# An antibody Fv against a bacterial PIN-family toxin

The target was the PIN-family toxin component of a bacterial toxin-antitoxin system: MKYVAVFDTNILVSASGWKGKPFRCVELSRAGVVESVTCSEILDEARRILRTKLEFPDDEVLDIITDYLTFFRLVTIHGTLPQLSSDPSDTKILECAVEAKATHIVTGDTKHLLPLKEFQGISIVSADDFLSLVLQEKK

The starting heavy and light variable domains were: VH: QVQLQQPGAELVKPGASVKLSCKASGYTSADQIMHWVKQRPGRGLEWIGRILPSFDHTKYNEKFKSKATLTVDKPSSTAYMQLSSLTSEDSAVYYCAREENQPGVPKIYWGQGTTVTVSS VL: QAVVTQESALTTSPGETVTLTCRSSTGAVGTGHTANWVQEKPDHLFTGLIGGTRRRAPGVPARFSGSLIGNKAALTITGAQTEDEAIYFCALTVRGRLVFGGGTKLTVL

In silico complex, binder last:
Amino acid sequence: MKYVAVFDTNILVSASGWKGKPFRCVELSRAGVVESVTCSEILDEARRILRTKLEFPDDEVLDIITDYLTFFRLVTIHGTLPQLSSDPSDTKILECAVEAKATHIVTGDTKHLLPLKEFQGISIVSADDFLSLVLQEKK
Amino acid sequence: QVQLQQPGAELVKPGASVKLSCKASGYTSADQIMHWVKQRPGRGLEWIGRILPSFDHTKYNEKFKSKATLTVDKPSSTAYMQLSSLTSEDSAVYYCAREENQPGVPKIYWGQGTTVTVSS
Amino acid sequence: QAVVTQESALTTSPGETVTLTCRSSTGAVGTGHTANWVQEKPDHLFTGLIGGTRRRAPGVPARFSGSLIGNKAALTITGAQTEDEAIYFCALTVRGRLVFGGGTKLTVL
């Protein structure tokens, strides 16, 4: 695969609830155009946010997680990266991407992740930029 | 490599229940999906349902909702399907099938199947 | 309920390229569907070939590939071999539910 993407938690949550740019990015992975990778820690956080903040029924949340498990690659992270921000979830995204040998991290985090631009050769991009990148190559 | 061990055969009487087992080995994550599938000669494959073991979360094909009950014993990595009120229409080969997405590409691993024969 | 439709039978020869297709009654494959291809050989030997619609499983020969053609999922065997004679099932996953096609019997003569 030319593109190996880790989606941050909020991208997965947004893709689960709305058919916007995050949804379109995830659907590229379902169709096999890009490879998506995640870890249990990211999925657990997405499940919690869907349940607590978006108030999805537990049954629906588990259906959504089950659906992602049918096409995402899972990696195990080991907690070896130093914390780069006050938000531990940012470190989990970076660790997942390093472990997966990802090409891209897709995030809406303008405060911590997007300003890095890259991490250990892994590009950090918005959902809009990632979608444009992949679809421009198809044109 | 994931392996799924199923008993080869079960002979049961009409009206009884049977509990089929499927023991997983070869390293699985808590986030895997276990499916159950029925095969009768000339009738192809029918999806019965699935369980997400980490949460005991089940979904069933509507046709099988009153026939099958899926459970899991996490410590032994063994999934179970109980079939109730058996009739001759339940005579079939039953497979467990696991969606595994570690360490690589999503793949469905299949058990060898249990042949259930319902006879008086 | 979705109905998944496959060719009932196809015949090919060693060295030829053959494509099996899989369509859903409820919409285009690849939008909300994840396609899987499974090979059944004699004595109920099932082997997963393709998962995630396009991705070959580990250990599966490179001659097998998954794709989308229009609204259908496709399994292509490039350079078929006599050992590829089998039944091939398409299985579509929609929100964790699995729907099987009727299977395609591939004969290699």
């Amino acid at each position: 695969m030319k593109y190996v993407a880790v989606f941050d938690t909020n991208i997965l949550v947004s893709a689960s609830g709305w058919k916007g740019k995050p949804f379109r990015c995830v659907e590229l992975s379902r169709a096999g155009v890009v490879e998506s990778v995640t870890c249990s820690e990211i999925l657990d956080e997405a499940r919690r946010i869907l349940r607590t903040k978006l108030e999805f029924p537990d049954d629906e949340v588990l259906d959504i997680i089950t659906d992602y498990l049918t096409f995402f690659r899972l990696v195990t992270i080991h907690g070896t990266l130093p914390q780069l921000s006050s938000d531990p979830s940012d470190t989990k995204i970076l660790e997942c991407a390093v472990e997966a040998k990802a090409t891209h991290i897709v995030t809406g985090d303008t405060k911590h992740l997007l300003p890095l631009k890259e991490f250990q050769g892994i590009s950090i991009v918005s959902a809009d930029d990632f979608l444009s990148l992949v679809l421009q190559e198809k044109k | 490599q994931v392996q799924l061990q199923q008993p080869g055969a079960e002979l049961v009487k009409p009206g009884a229940s049977v509990k089929l087992s499927c023991k997983a080995s070869g390293y699985t994550s808590a986030d895997q999906i276990m499916h159950w599938v029925k095969q009768r000669p000339g009738r192809g494959l029918e999806w019965i349902g699935r369980i997400l073991p980490s949460f005991d979360h089940t979904k069933y094909n509507e046709k099988f909702k009153s026939k099958a009950t899926l459970t899991v014993d996490k410590p032994s990595s063994t999934a179970y399907m109980q079939l109730s009120s058996l009739t001759s229409e339940d005579s079939a080969v039953y497979y467990c099938a696991r969606e595994e997405n570690q360490p690589g590409v999503p793949k469905i691993y299949w058990g060898q199947g249990t042949t259930v024969t319902v006879s008086s | 309920q979705a109905v998944v439709t496959q060719e009932s039978a196809l015949t090919t020869s060693p060295g030829e390229t053959v494509t099996l297709t899989c369509r859903s009654s409820t919409g285009a494959v690849g939008t909300g569907h994840t396609a899987n291809w499974v090979q059944e050989k004699p004595d109920h030997l099932f082997t997963g070939l393709i998962g995630g619609t396009r991705r070959r499983a580990p250990g599966v020969p490179a001659r097998f590939s998954g794709s989308l053609i229009g609204n259908k999922a496709a399994l292509t065997i490039t350079g078929a071999q006599t050992e590829d004679e089998a039944i091939y099932f398409c299985a579509l996953t929609v929100r964790g539910r699995l729907v099987f096609g009727g299977g395609t019997k591939l004969t290699v003569l």

The site was largely helical. The heavy chain faced target Asp59 to Leu74, along with Arg47, while the light chain lay mainly over target Glu27 to Gly32, Thr70 and Phe71. Numbering runs sequentially along each chain rather than by an antibody scheme.

All structures and binding outcomes here were computed, not measured. Each mutant was compared with its parent, the best design up to that point.

## Phenylalanine in place of light Gly52

Light Gly52, in CDR-L2, only grazed target Arg30, Gly32, Thr70 and Phe71. With phenylalanine there, predicted affinity was maintained, and the parent stayed. The ring packed against target Phe71, but the heavy chain lost hydrogen bonds elsewhere, perhaps cancelling the benefit.

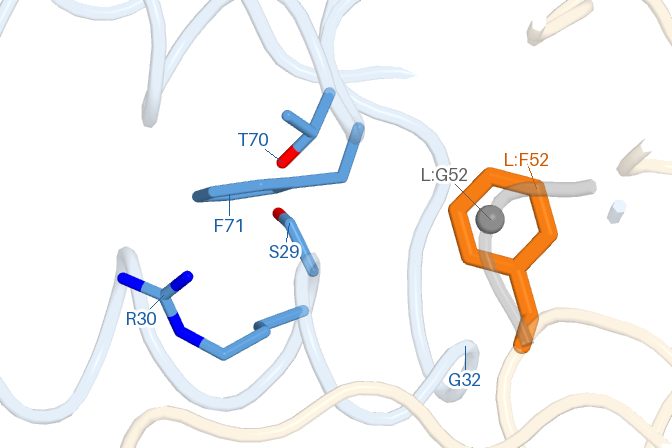
Phenylalanine (orange, new) in place of light Gly52 (gray, old), near target Arg30, Thr70 and Phe71 (blue). Throughout, dashed lines are the polar contacts of just the one model drawn; the description keeps to bonds found in a majority of the models.

## Lysine in place of light Arg55

Light Arg55, in CDR-L2, rested on target Met1 and hydrogen-bonded to the Phe71 backbone. The takeaway for lysine was that modelled binding deteriorated, so arginine stayed. Lysine packed on target Gly32 instead. Its charge was the same, suggesting that arginine's reach and broad hydrogen-bonding tip mattered.

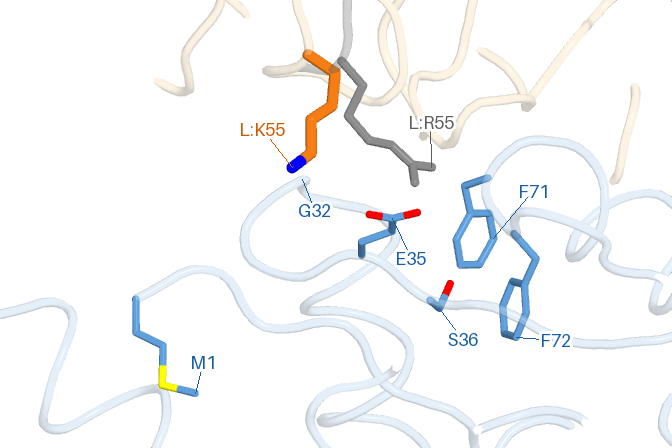
Lysine in place of light Arg55, with target Met1, Gly32, Glu35 and Phe71.

## Serine in place of heavy Leu52

Heavy Leu52, in CDR-H2, brushed target Thr66 and Leu69. The predicted outlook with serine was strongly negative, and the replacement was dropped. No reliable bound arrangement emerged. Such faint contacts hardly explain this, though leucine's bulk may have supported its loop.

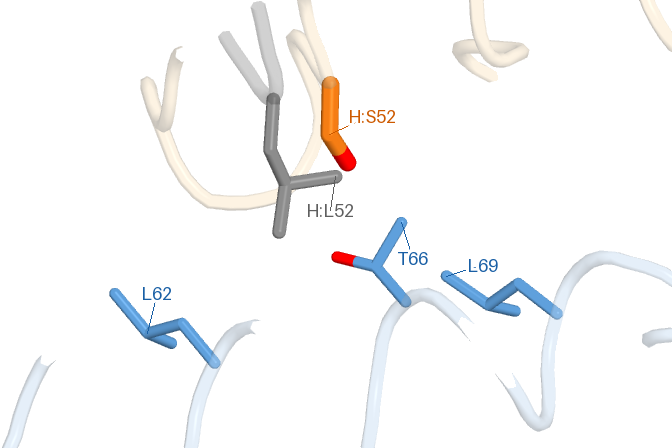
Serine in place of heavy Leu52, with target Leu62, Thr66 and Leu69.

## Serine in place of heavy Gln102

Heavy Gln102, in CDR-H3, lay against target Leu74 and hydrogen-bonded to Thr76. As I read the prediction, serine was a gain for binding, and this mutant became the parent. Serine kept the packing and bonded to the target Leu74 backbone, while light Arg95 gained a backbone hydrogen bond to target Asp67. The benefit may have come from how the whole interface settled.

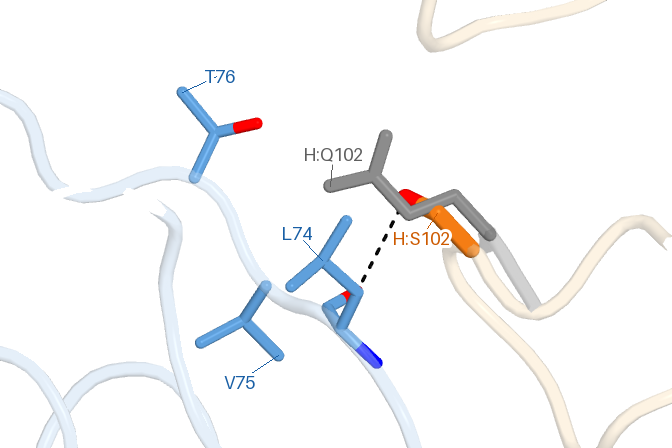
Serine in place of heavy Gln102, with target Leu74, Val75 and Thr76.

## Glutamine in place of light His33

Light His33, in CDR-L1, made only glancing contact with target Arg30. The computed effect of glutamine was an improvement, and it was carried forward. Glutamine was just as peripheral, but light Thr34 now hydrogen-bonded to target Arg30, and light Leu68 regained packing on target Ala31. The replacement probably acted through its neighbours.

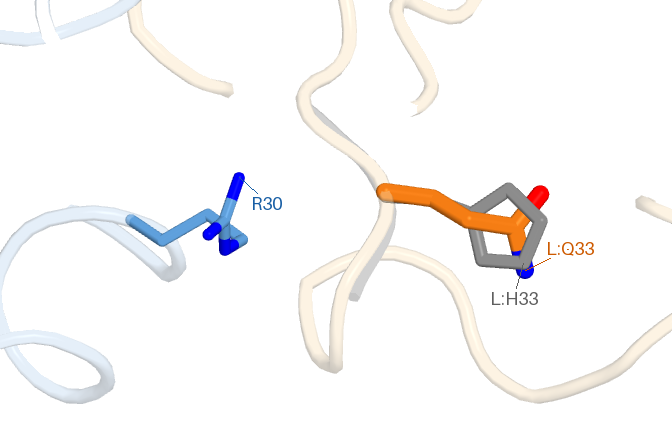
Glutamine in place of light His33, beside target Arg30.

## Asparagine in place of heavy His57

Heavy His57, in CDR-H2, hydrogen-bonded to target Asp59 and packed against Leu62. With asparagine, predicted affinity worsened, and histidine was retained. The packing survived but the hydrogen bond did not, plausibly because the shorter side chain could not reach the carboxylate.

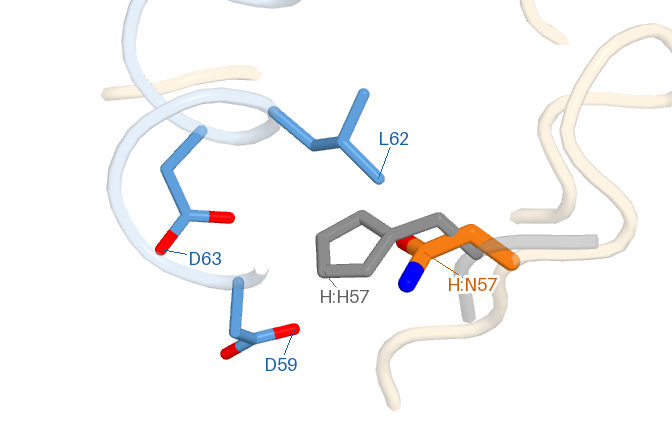
Asparagine in place of heavy His57, with target Asp59, Leu62 and Asp63.

## Aspartate in place of heavy Gly104

Heavy Gly104, in CDR-H3, sat at the fringe of target Arg73. For aspartate, the message was that modelled binding held steady, leaving the parent unchanged. No salt bridge formed. Opposite charges near an exposed edge often contribute little unless they actually pair.

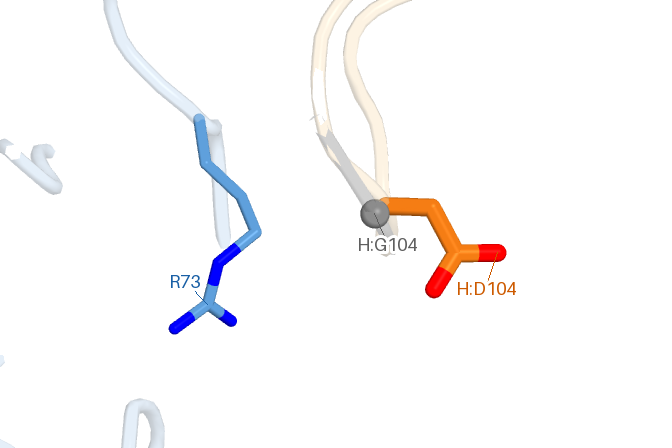
Aspartate in place of heavy Gly104, beside target Arg73.

## Aspartate in place of light Arg54

Light Arg54, in CDR-L2, bonded to the target Ala31 backbone and packed on Ala31 and Gly32, with the like-charged target Lys138 nearby. Aspartate's computed outlook was sharply negative, and it was discarded. The model found no dependable pose. Aspartate is short and cannot donate a side-chain hydrogen bond, which probably outweighed any relief of repulsion.

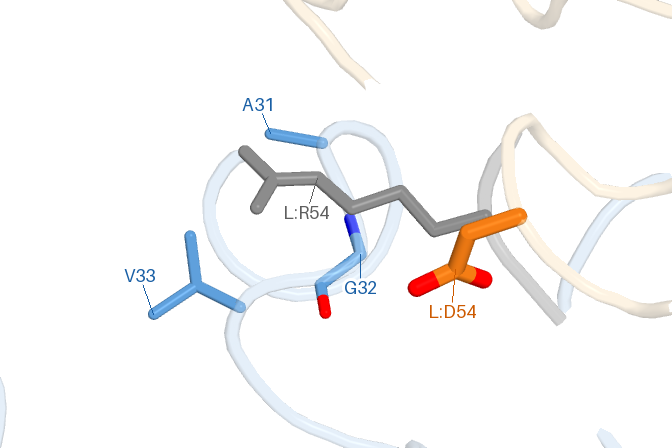
Aspartate in place of light Arg54, with target Ala31, Gly32 and Val33.

## Arginine in place of light Gly96

Light Gly96, in CDR-L3, skimmed target Thr66, Asp67 and Thr70. To my eye, the prediction made arginine a large loss for binding, and glycine stayed. The mutant could not be placed with confidence. There may have been no room against the helix, or the loop may have needed glycine's backbone freedom.

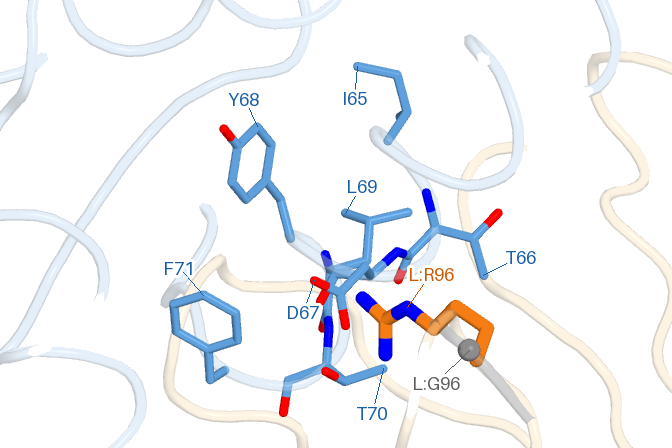
Arginine in place of light Gly96, laid onto the parent's pose, near target Thr66, Asp67 and Thr70.

## Threonine in place of heavy Arg50

Heavy Arg50, in CDR-H2, formed a salt bridge with target Asp63 and leaned on Thr66. Judged against the parent, threonine brought a large reduction in predicted binding and was set aside. It made no consistent target contact, and hydrogen bonds from heavy His57, Asn101 and Ser102 also disappeared. The salt bridge likely anchored the surrounding interface.

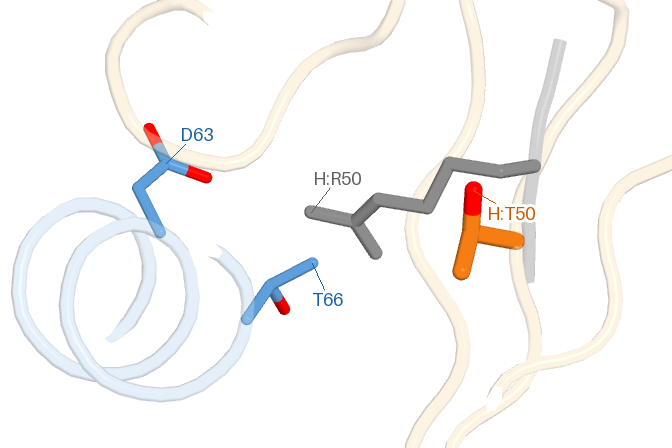
Threonine in place of heavy Arg50, with target Asp63 and Thr66.

## Tyrosine in place of heavy Ser102

Heavy Ser102 packed on target Leu74 and bonded to its backbone. With tyrosine, expected affinity was about the same, so serine remained. Tyrosine only brushed target Leu74 and Thr76. Evidently neither small size nor that bond was essential, leaving the earlier advantage over glutamine partly unexplained.

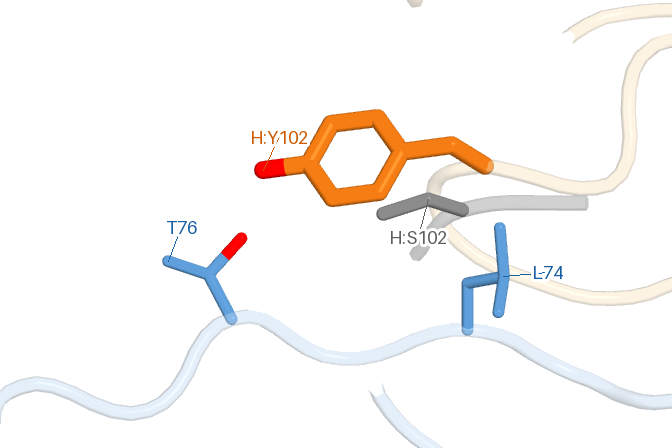
Tyrosine in place of heavy Ser102, with target Leu74 and Thr76.

## Tyrosine in place of light Thr31 and arginine in place of light Gly32

In CDR-L1, light Thr31 grazed target Glu27 and Arg30, while the light Gly32 backbone bonded to target Glu27. The upshot of tyrosine and arginine together was that modelled binding improved, and both entered the parent. Tyrosine packed on target Phe23. Arginine kept the backbone bond, though it brought positive charge near target Lys19. Aromatic packing is a plausible explanation, but neither replacement was tested alone.

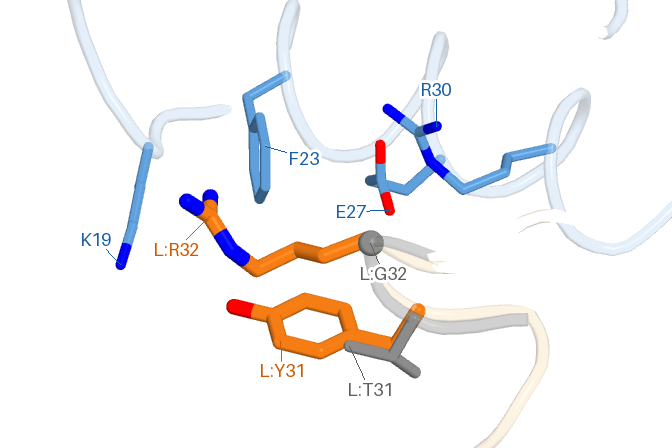
Tyrosine and arginine in place of light Thr31 and Gly32, with target Lys19, Phe23, Glu27 and Arg30.

## Tyrosine in place of heavy Phe55 and arginine in place of heavy Pro103

Heavy Phe55, in CDR-H2, packed against target Arg47 and Leu62, while heavy Pro103, in CDR-H3, scarcely met target Arg73. The predicted outlook for tyrosine and arginine together was negative, and neither was kept. Tyrosine preserved the packing, reached target Ile65 and hydrogen-bonded to Asp44. Arginine stayed marginal, and heavy Ser102 lost its bond to target Leu74, hinting at a shifted CDR-H3.

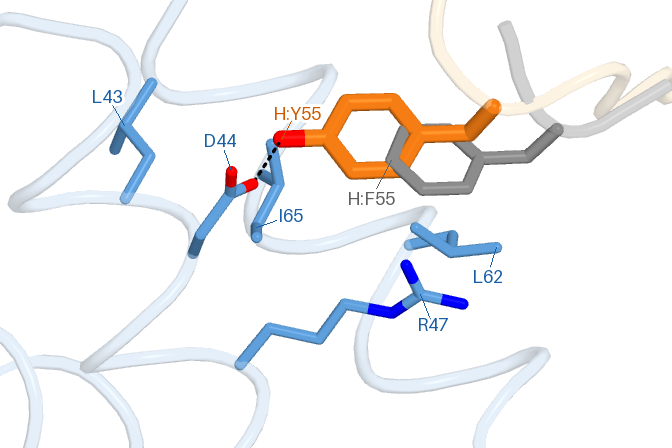
Tyrosine in place of heavy Phe55, with target Asp44, Arg47, Leu62 and Ile65.

## Tyrosine in place of heavy Phe55

This mutant changed only the ring lying on target Arg47 and Leu62. I would call it a non-event for predicted binding, and phenylalanine stayed. The hydroxyl again bonded to target Asp44, perhaps merely replacing bonds to water. The preceding loss therefore probably involved heavy Arg103, alone or in combination, through lost proline rigidity or repulsion from target Arg73.

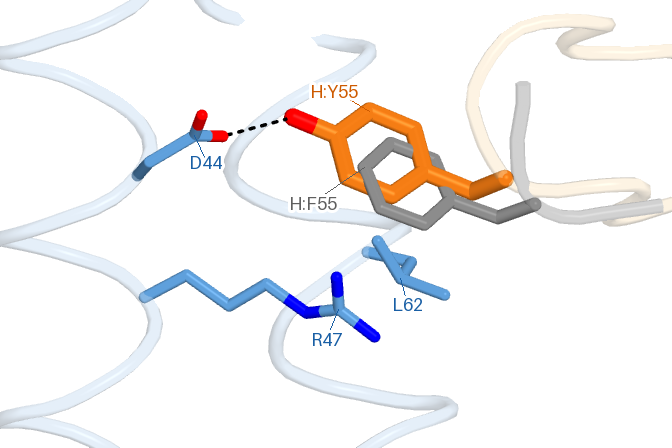
Tyrosine alone in place of heavy Phe55, with target Asp44, Arg47 and Leu62.

## The final design

The best design carried heavy Ser102 and light Tyr31, Arg32 and Gln33. It was predicted to bind far better than the start, with a confidently modelled interface.

Its sequences were: VH: QVQLQQPGAELVKPGASVKLSCKASGYTSADQIMHWVKQRPGRGLEWIGRILPSFDHTKYNEKFKSKATLTVDKPSSTAYMQLSSLTSEDSAVYYCAREENSPGVPKIYWGQGTTVTVSS VL: QAVVTQESALTTSPGETVTLTCRSSTGAVGYRQTANWVQEKPDHLFTGLIGGTRRRAPGVPARFSGSLIGNKAALTITGAQTEDEAIYFCALTVRGRLVFGGGTKLTVL

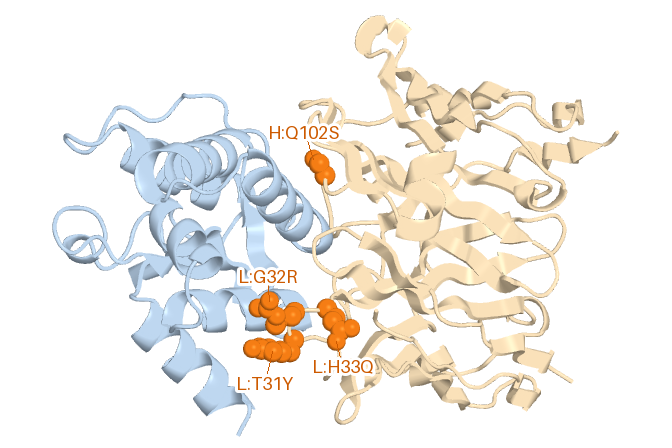
The final complex, with the target pale blue, the binder pale orange and the changed side chains as orange spheres.

## What this target wanted

The predictions favored long cationic side chains and hydrogen-bond donors facing target Asp59 and Asp63: heavy Arg50 and His57, accompanied by the untested Lys59. They also favored arginine at light 54, against the target Ala31 backbone, and at light 55, which finally paired with target Glu35. Heavy Asn101, never varied, bonded to the target backbone at Leu69, Phe72 and Leu74.

Either aromatic tried at heavy 55 suited target Arg47 and Leu62, and heavy 102 accepted serine or tyrosine. In CDR-L1, the models preferred light Gln33 and the Tyr31–Arg32 pair, with the ring on target Phe23.

The predictions argued against shortening the charged and polar anchors, shrinking heavy Leu52, putting a bulky residue at light Gly96 and, less certainly, replacing heavy Pro103 with arginine.